Mutations in a minibinder against Leptospira ryugenii TsaE

The starting design is a 72-residue minibinder with one strand and three helices, set against the tRNA threonylcarbamoyladenosine biosynthesis protein TsaE. Every structure and binding outcome here comes from computation, and none has been measured.

Target sequence: MNEVHILASEADFQKVSSAFQNYLDNILKVTDTVCFLLSGHMGAGKTTFVREILKSMGSKDQVNSPTFNLHQTYEAKNTIIHHFDLYRIHEEEEIFQLGFEELWGKEGISFIEWWDRASHLLPKEHCYEILIYSNHPEVREYIFREKKL

Starting binder sequence: MILILLFDSPKMRKTAFEMLEGIGKNRFAEGESLEDIADYLELIISLFKDPKVQKEAFKRRKKLIEKLKKEQ

Predicted starting complex, target first:
């Protein structure tokens, strides 16, 4: 798939969401499961991106910061969607003890923040990166691309 | 590569120049080559609709790349 690069203000996020959903729809033509690996510094907009995407997909559940649970599950359009925040994980063994790797590449859509904490446990196929750069106070850069692990 | 530029405000000229600088600096900090950075910024600038803004943006790109080269 072609990389997608978007330069947008917060006011134009609906167009970012539409571009992402088109990208996702193309992925789902060839696979039932996908991991989206969110990259960007703390405060770049990773959690906000996931929250707004879930809202535009018709999820009725509120997206909360996964501070205590590390993992939240949602349903939209007959698809199970997982949101993970691995910020607090210091060892990959903790991921294994929690069983998160049993979902990655095996069930639904996963949005994974701080995914480098679990790099060796990610699936070899159907991983995509969402990079969010806060290059300017008014404009963010969003990049969707394949991730080879 | 698909590149989408969502800048619609008449006041976006200053923002566009500052954004280009931010993109270049961030990509440089992440280890991208100066050639790749310059090419990426050129693609972005090519989508600017105002020829005067494009011309100034290319000038600023040149200055930015020269500055980053000195920092290597």
């Amino acid at each position: 798939m072609n990389e997608v690069h978007i330069l947008a203000s917060e006011a134009d996020f609906q167009k970012v969401s539409s571009a992402f959903q088109n990208y996702l729809d193309n992925i789902l033509k060839v696979t039932d499961t996908v991991c989206f690996l969110l990259s960007g510094h703390m405060g770049a907009g990773k959690t906000t991106f996931v929250r707004e995407i879930l809202k535009s997909m018709g999820s009725k559940d509120q997206v909360n910061s996964p501070t205590f649970n590390l993992h939240q599950t949602y349903e939209a359009k007959n698809t199970i969607i997982h949101h993970f925040d691995l910020y607090r994980i210091h060892e990959e063994e903790e991921i294994f003890q929690l069983g998160f790797e049993e979902l990655w590449g095996k069930e639904g859509i996963s949005f994974i923040e701080w995914w480098d904490r679990a790099s060796h446990l990610l699936p070899k196929e159907h991983c995509y990166e969402i990079l969010i750069y806060s290059n300017h106070p008014e404009v963010r850069e969003y990049i969707f691309r394949e991730k080879k692990l | 590569m698909i590149l989408i530029l969502l800048f619609d405000s008449p006041k976006m000229r200053k923002t566009a120049f500052e954004m280009l600088e931010g993109i270049g600096k961030n990509r440089f900090a992440e280890g991208e080559s100066l050639e790749d950075i310059a090419d990426y910024l050129e693609l972005i600038i090519s989508l600017f609709k105002d020829p005067k803004v494009q011309k100034e943006a290319f000038k600023r790109r040149k200055k930015l790349i020269e500055k980053l080269k000195k920092e290597q």

The binder's strand pairs with the target's N-terminal strand through backbone hydrogen bonds to Glu3, His5 and Leu7. Its first helix lies along the target from Tyr133 to Glu141, and its second reaches back to target His5 and Leu7. Each variant mutates the template, meaning the best binder so far, which changes only when a variant beats it.

Variant 1. Binder Glu18 hydrogen-bonds to target His136, and Met19 packs against target Leu7 and Val139. Together, p.Glu18Leu and p.Met19His are predicted to disfavor binding strongly. No reliable pose emerges. Leucine cannot make the hydrogen bond and histidine may suit the greasy patch poorly, so either could be responsible.

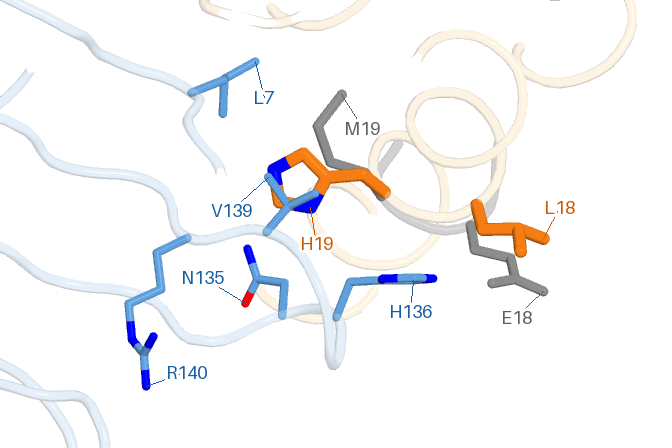
Mutations p.Glu18Leu and p.Met19His near target Leu7, His136 and Val139, with old side chains gray, new ones orange and target residues blue. Only one of the repeated predictions is pictured each time, with dashes for its possible hydrogen bonds; only those that persist from model to model count as bonds in the text.

Variant 2. p.Leu6Val changes a loop residue touching target Ile6, Ala8, Asp12 and Lys15, while p.Arg27Glu changes the salt-bridge partner of target Glu141. Predicted association falls far below the template's, and the placement becomes uncertain. Repulsion between the glutamates is plausible, though the valine may also contribute.

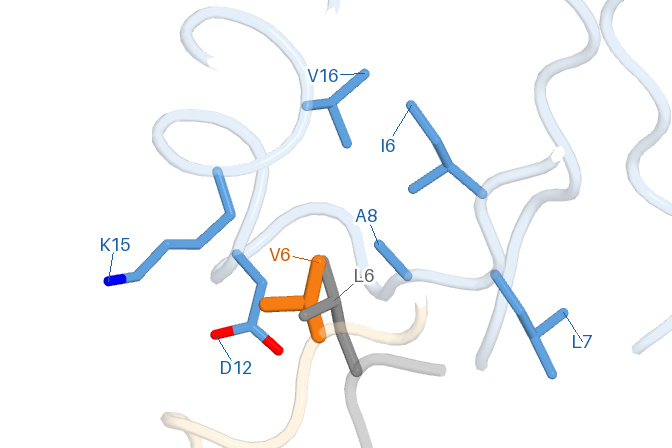
p.Leu6Val beside target Ile6, Ala8, Asp12 and Lys15.

Variant 3. Binder Met12 only grazes target Val139, and Glu18 bonds to target His136. With p.Met12Leu and p.Glu18Ile, predicted binding weakens sharply. The binder has no dependable pose. I suspect the missing glutamate, since Met12 touches so little.

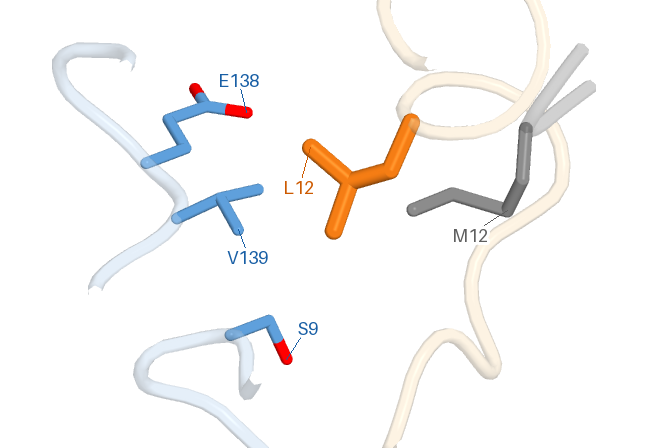
p.Met12Leu near target Ser9, Glu138 and Val139.

Variant 4. p.Glu18Arg and p.Met19Phe replace the residues meeting target His136 and the Leu7–Val139 patch, respectively. The model says they weaken the interface severely, leaving no credible arrangement. Reversed charge beside the histidine, or a rigid ring replacing a flexible chain, could explain it.

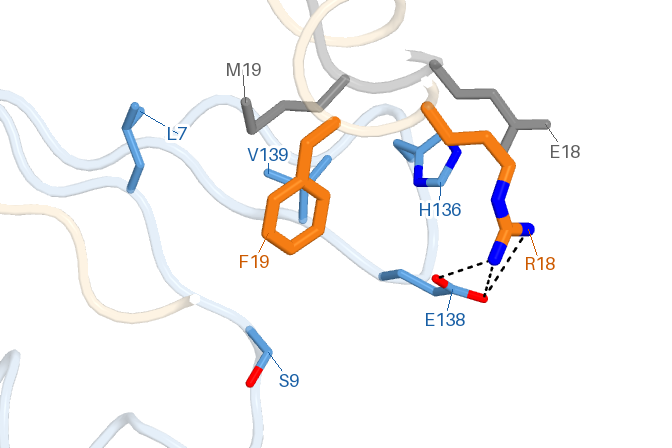
p.Glu18Arg and p.Met19Phe near target Leu7, His136 and Val139.

Variant 5. Binder Lys67, in the third helix, has no persistent target contact. Modelling p.Lys67Glu suggests essentially unchanged binding, so the template stays. The glutamate makes no lasting contact either, which probably explains the tolerance.

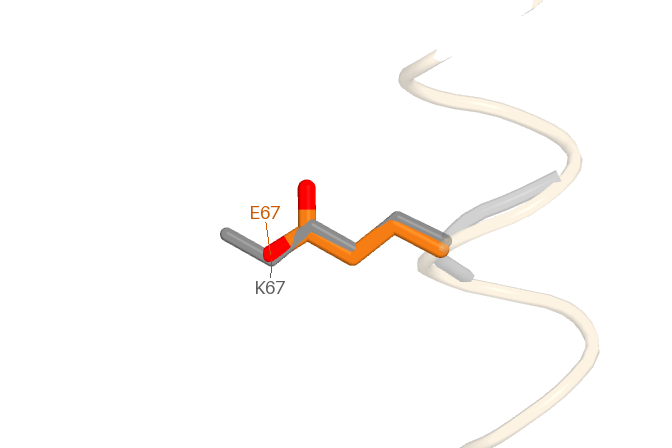
p.Lys67Glu, with no target residue near enough to draw.

Variant 6. p.Glu18Val and p.Arg27Gln alter the first helix where it hydrogen-bonds to target His136 and forms a salt bridge with target Glu141. The pair heavily disfavors predicted binding, and the docking is unresolved. Valine cannot supply that hydrogen bond, nor glutamine the charge, but their effects cannot be separated.

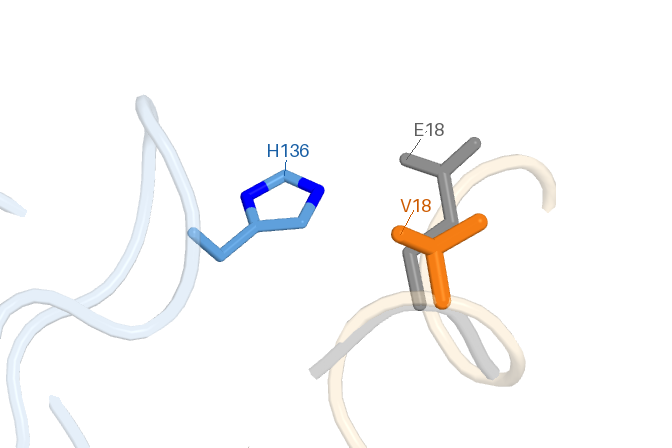
p.Glu18Val beside target His136.

Variant 7. Binder Phe7, just past the strand, rests on target Leu7 and Val139. For the binder carrying p.Phe7Arg, modelled association is strongly disfavored relative to the template. This mutation alone leaves the pose in doubt, probably because it puts a charge against hydrophobic side chains.

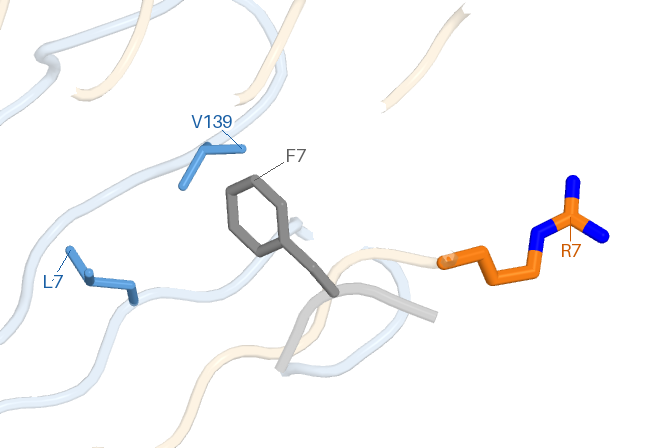
p.Phe7Arg laid onto the template's pose, beside target Leu7 and Val139.

Variant 8. In the binder's second helix, Tyr40 packs against and hydrogen-bonds to target His5 and Glu141, while Ile44 touches target Leu7. With p.Tyr40His and p.Ile44Leu, computed binding drops steeply. No trustworthy complex results. Histidine may be too short to bridge both partners, and leucine's different branching may disturb the packing.

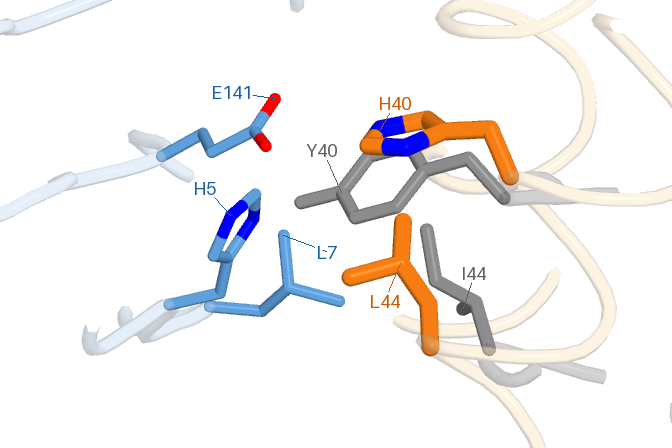
p.Tyr40His and p.Ile44Leu near target His5, Leu7 and Glu141.

Variant 9. p.Leu5Tyr changes a binder strand residue lying against target Leu7. The model says this greatly weakens the interface, and it cannot place the binder with assurance. The larger ring and its hydroxyl probably fit badly among the hydrophobic side chains gathered there.

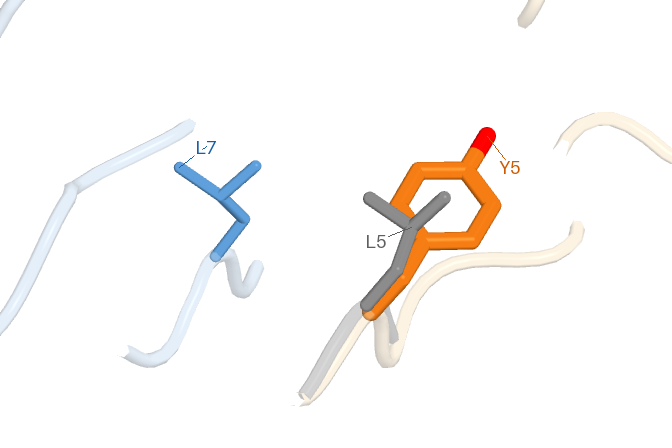
p.Leu5Tyr beside target Leu7.

Variant 10. Binder Asn26 hydrogen-bonds to target Asn135, and Arg27 pairs with target Glu141. Modelling p.Asn26Glu with p.Arg27Tyr suggests much poorer binding, without a settled pose. Every variant so far that replaces Arg27 fares badly, which points to its salt bridge, although each carries a second mutation.

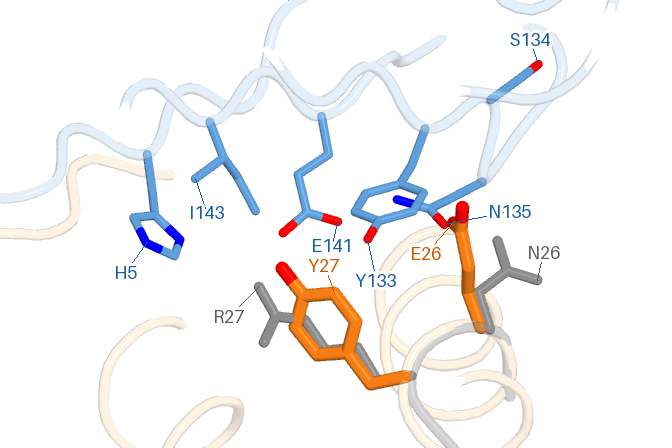
p.Asn26Glu and p.Arg27Tyr laid onto the template's pose, near target Tyr133, Asn135 and Glu141.

Variant 11. Binder Ile2 touches target Asn2 and Val4 and pairs through its backbone with target Glu3 and His5, whereas Pro10 has no steady contact. Together, p.Ile2Glu and p.Pro10Asp favor predicted binding, and both enter the template. Glu2 keeps the backbone bonds but loses the packing, and Asp10 gains no lasting partner. The contacts do not explain the improvement, and neither mutation can take sole credit.

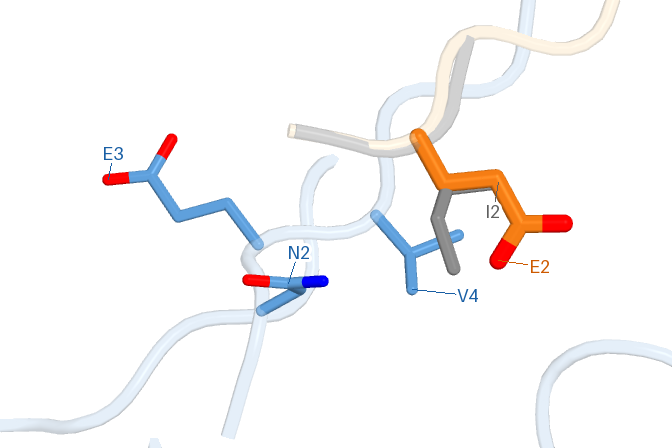
p.Ile2Glu beside target Asn2, Glu3 and Val4.

Variant 12. Binder Leu6 now touches target Ile6, Ala8, Asp12, Lys15 and Val16. For the binder carrying p.Leu6Ala, computed association is favored over the template, and the alanine is carried forward. It retains the backbone bond to target Leu7 and packs only against Ala8 and Lys15. A small side chain perhaps lets the loop settle more comfortably, despite touching less.

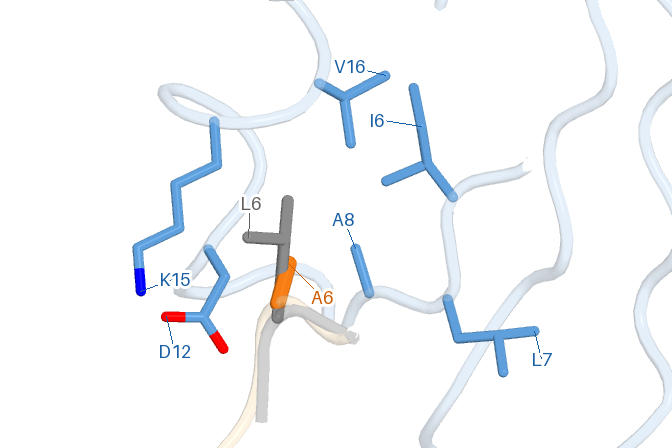
p.Leu6Ala beside target Ile6, Leu7, Ala8 and Lys15.

Variant 13. Binder Glu2 pairs with the target strand, and Ala6 touches target Ala8 and Lys15. With p.Glu2Gln and p.Ala6Leu, predicted binding weakens. Gln2 keeps the backbone bonds and Leu6 regains its broad contacts, but binder Tyr40 stops packing against target Glu141. This agrees with the preference for alanine in variant 12, though the glutamine may share the blame.

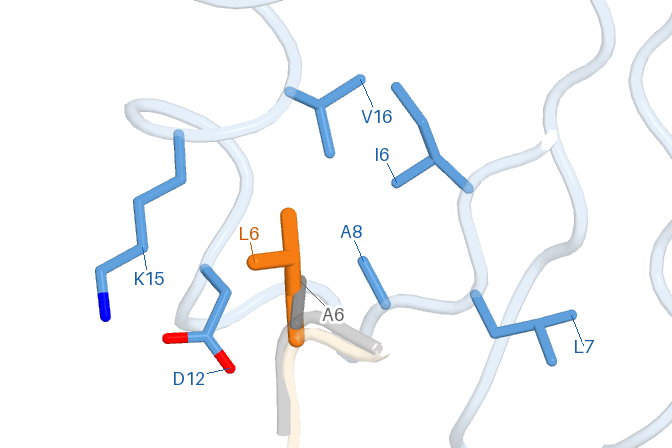
p.Ala6Leu beside target Ile6, Ala8, Asp12, Lys15 and Val16.

Variant 14. Binder Leu3 packs against target His5, while Glu32 sits in a loop without steady target contact. The model says p.Leu3Ile with p.Glu32Met strengthens the interface, and both join the template. Ile3 only brushes target His5 and Leu7, and Met32 has no lasting contact. Elsewhere, binder Met1 and Ala6 gain backbone hydrogen bonds to target Asn2 and Lys15, respectively. Binder Arg27 now packs on target Tyr133, and binder Ile23 leaves target Leu7. Isoleucine's liking for strands may help reseat the binder, but neither mutation is tested alone.

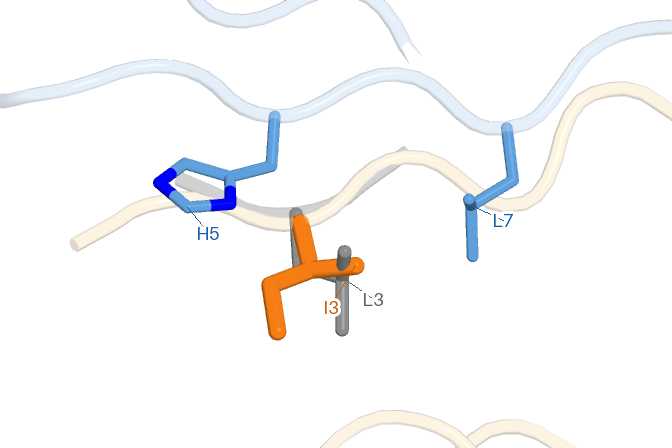
p.Leu3Ile near target His5 and Leu7.

Variant 15. Binder Asn26 hydrogen-bonds to target Asn135. Modelling p.Asn26Tyr suggests about the same binding, and the asparagine stays. Tyrosine instead hydrogen-bonds to target His41 and packs against His41 and Tyr133, apparently trading one set of contacts for an equivalent one.

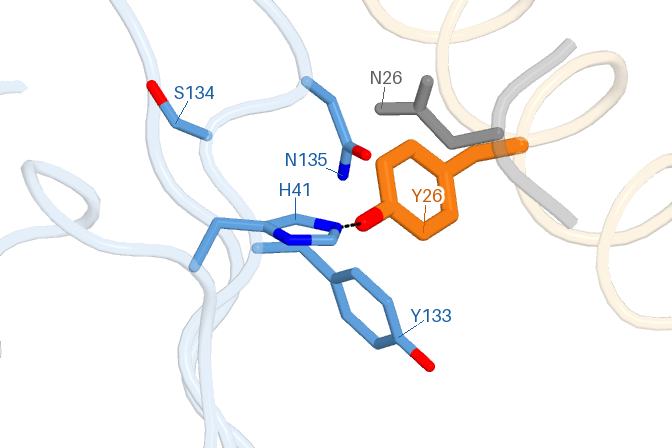
p.Asn26Tyr near target His41, Tyr133 and Asn135.

Variant 16. Binder Ile4 pairs with the target strand and packs on target Ile6, while Ile23 touches target Asn135. Together, p.Ile4Val and p.Ile23Met disfavor predicted binding. Val4 keeps the same partners, Met23 also reaches target Leu7, and binder Asn26 adds packing on target Tyr133. These contacts leave the decline unexplained.

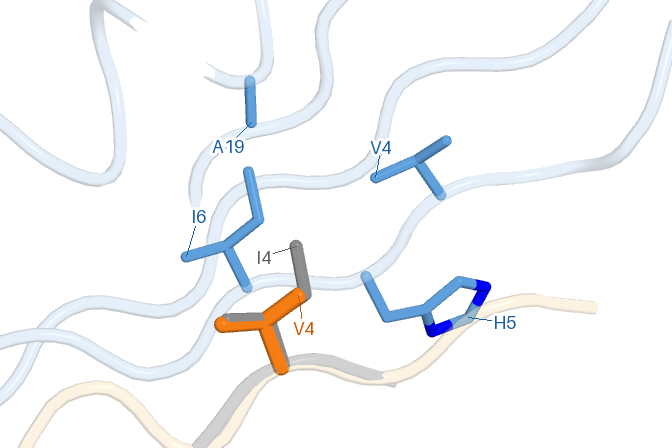
p.Ile4Val near target Val4, His5, Ile6 and Ala19.

Variant 17. Binder Glu2 bonds to the target backbone, and Met19 covers target Leu7 and Val139. For the binder carrying p.Glu2Gln and p.Met19Gln, modelled association is disfavored relative to the template. Gln2 pairs as before, Gln19 trades target Leu7 for His136 while keeping Val139, and binder Ala6 loses its hydrogen bond to target Lys15. A polar amide probably covers the patch less well, although p.Glu2Gln also features in the weaker variant 13.

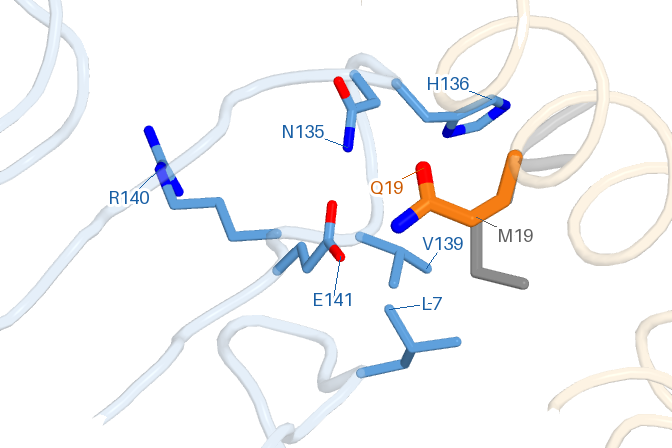
p.Met19Gln near target Leu7, His136 and Val139.

The best design is variant 14, carrying p.Ile2Glu, p.Leu3Ile, p.Leu6Ala, p.Pro10Asp and p.Glu32Met. It is predicted to bind far better than the starting design, and its interface is modelled with confidence.

Final binder sequence: MEIILAFDSDKMRKTAFEMLEGIGKNRFAEGMSLEDIADYLELIISLFKDPKVQKEAFKRRKKLIEKLKKEQ

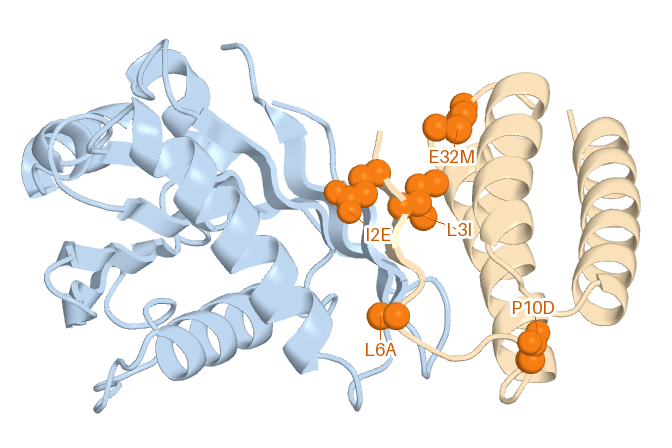
The final complex, with the target pale blue, the binder pale orange and side chains that differ from the start as orange spheres.

The predictions favor a binder whose strand pairs with target Glu3, His5 and Leu7, and whose Leu5, Phe7, Met19 and Ile44 form a hydrophobic cluster around target Leu7 and Val139. Single mutations argue against tyrosine at binder position 5 and arginine at position 7, and for alanine over leucine at position 6. Glu2 and Ile3 belong to favored pairs, with their individual contributions unresolved.

Around that cluster, the predictions favor keeping polar partners: binder Glu18 for target His136, a positive Arg27 for target Glu141, and Tyr40 bridging target His5 and Glu141. That evidence comes only from double mutants, as does the case against histidine, phenylalanine or glutamine at binder position 19. Binder position 26 accepts asparagine or tyrosine, and position 67 tolerates charge reversal. Extra contacts alone are a poor guide to predicted binding at this site.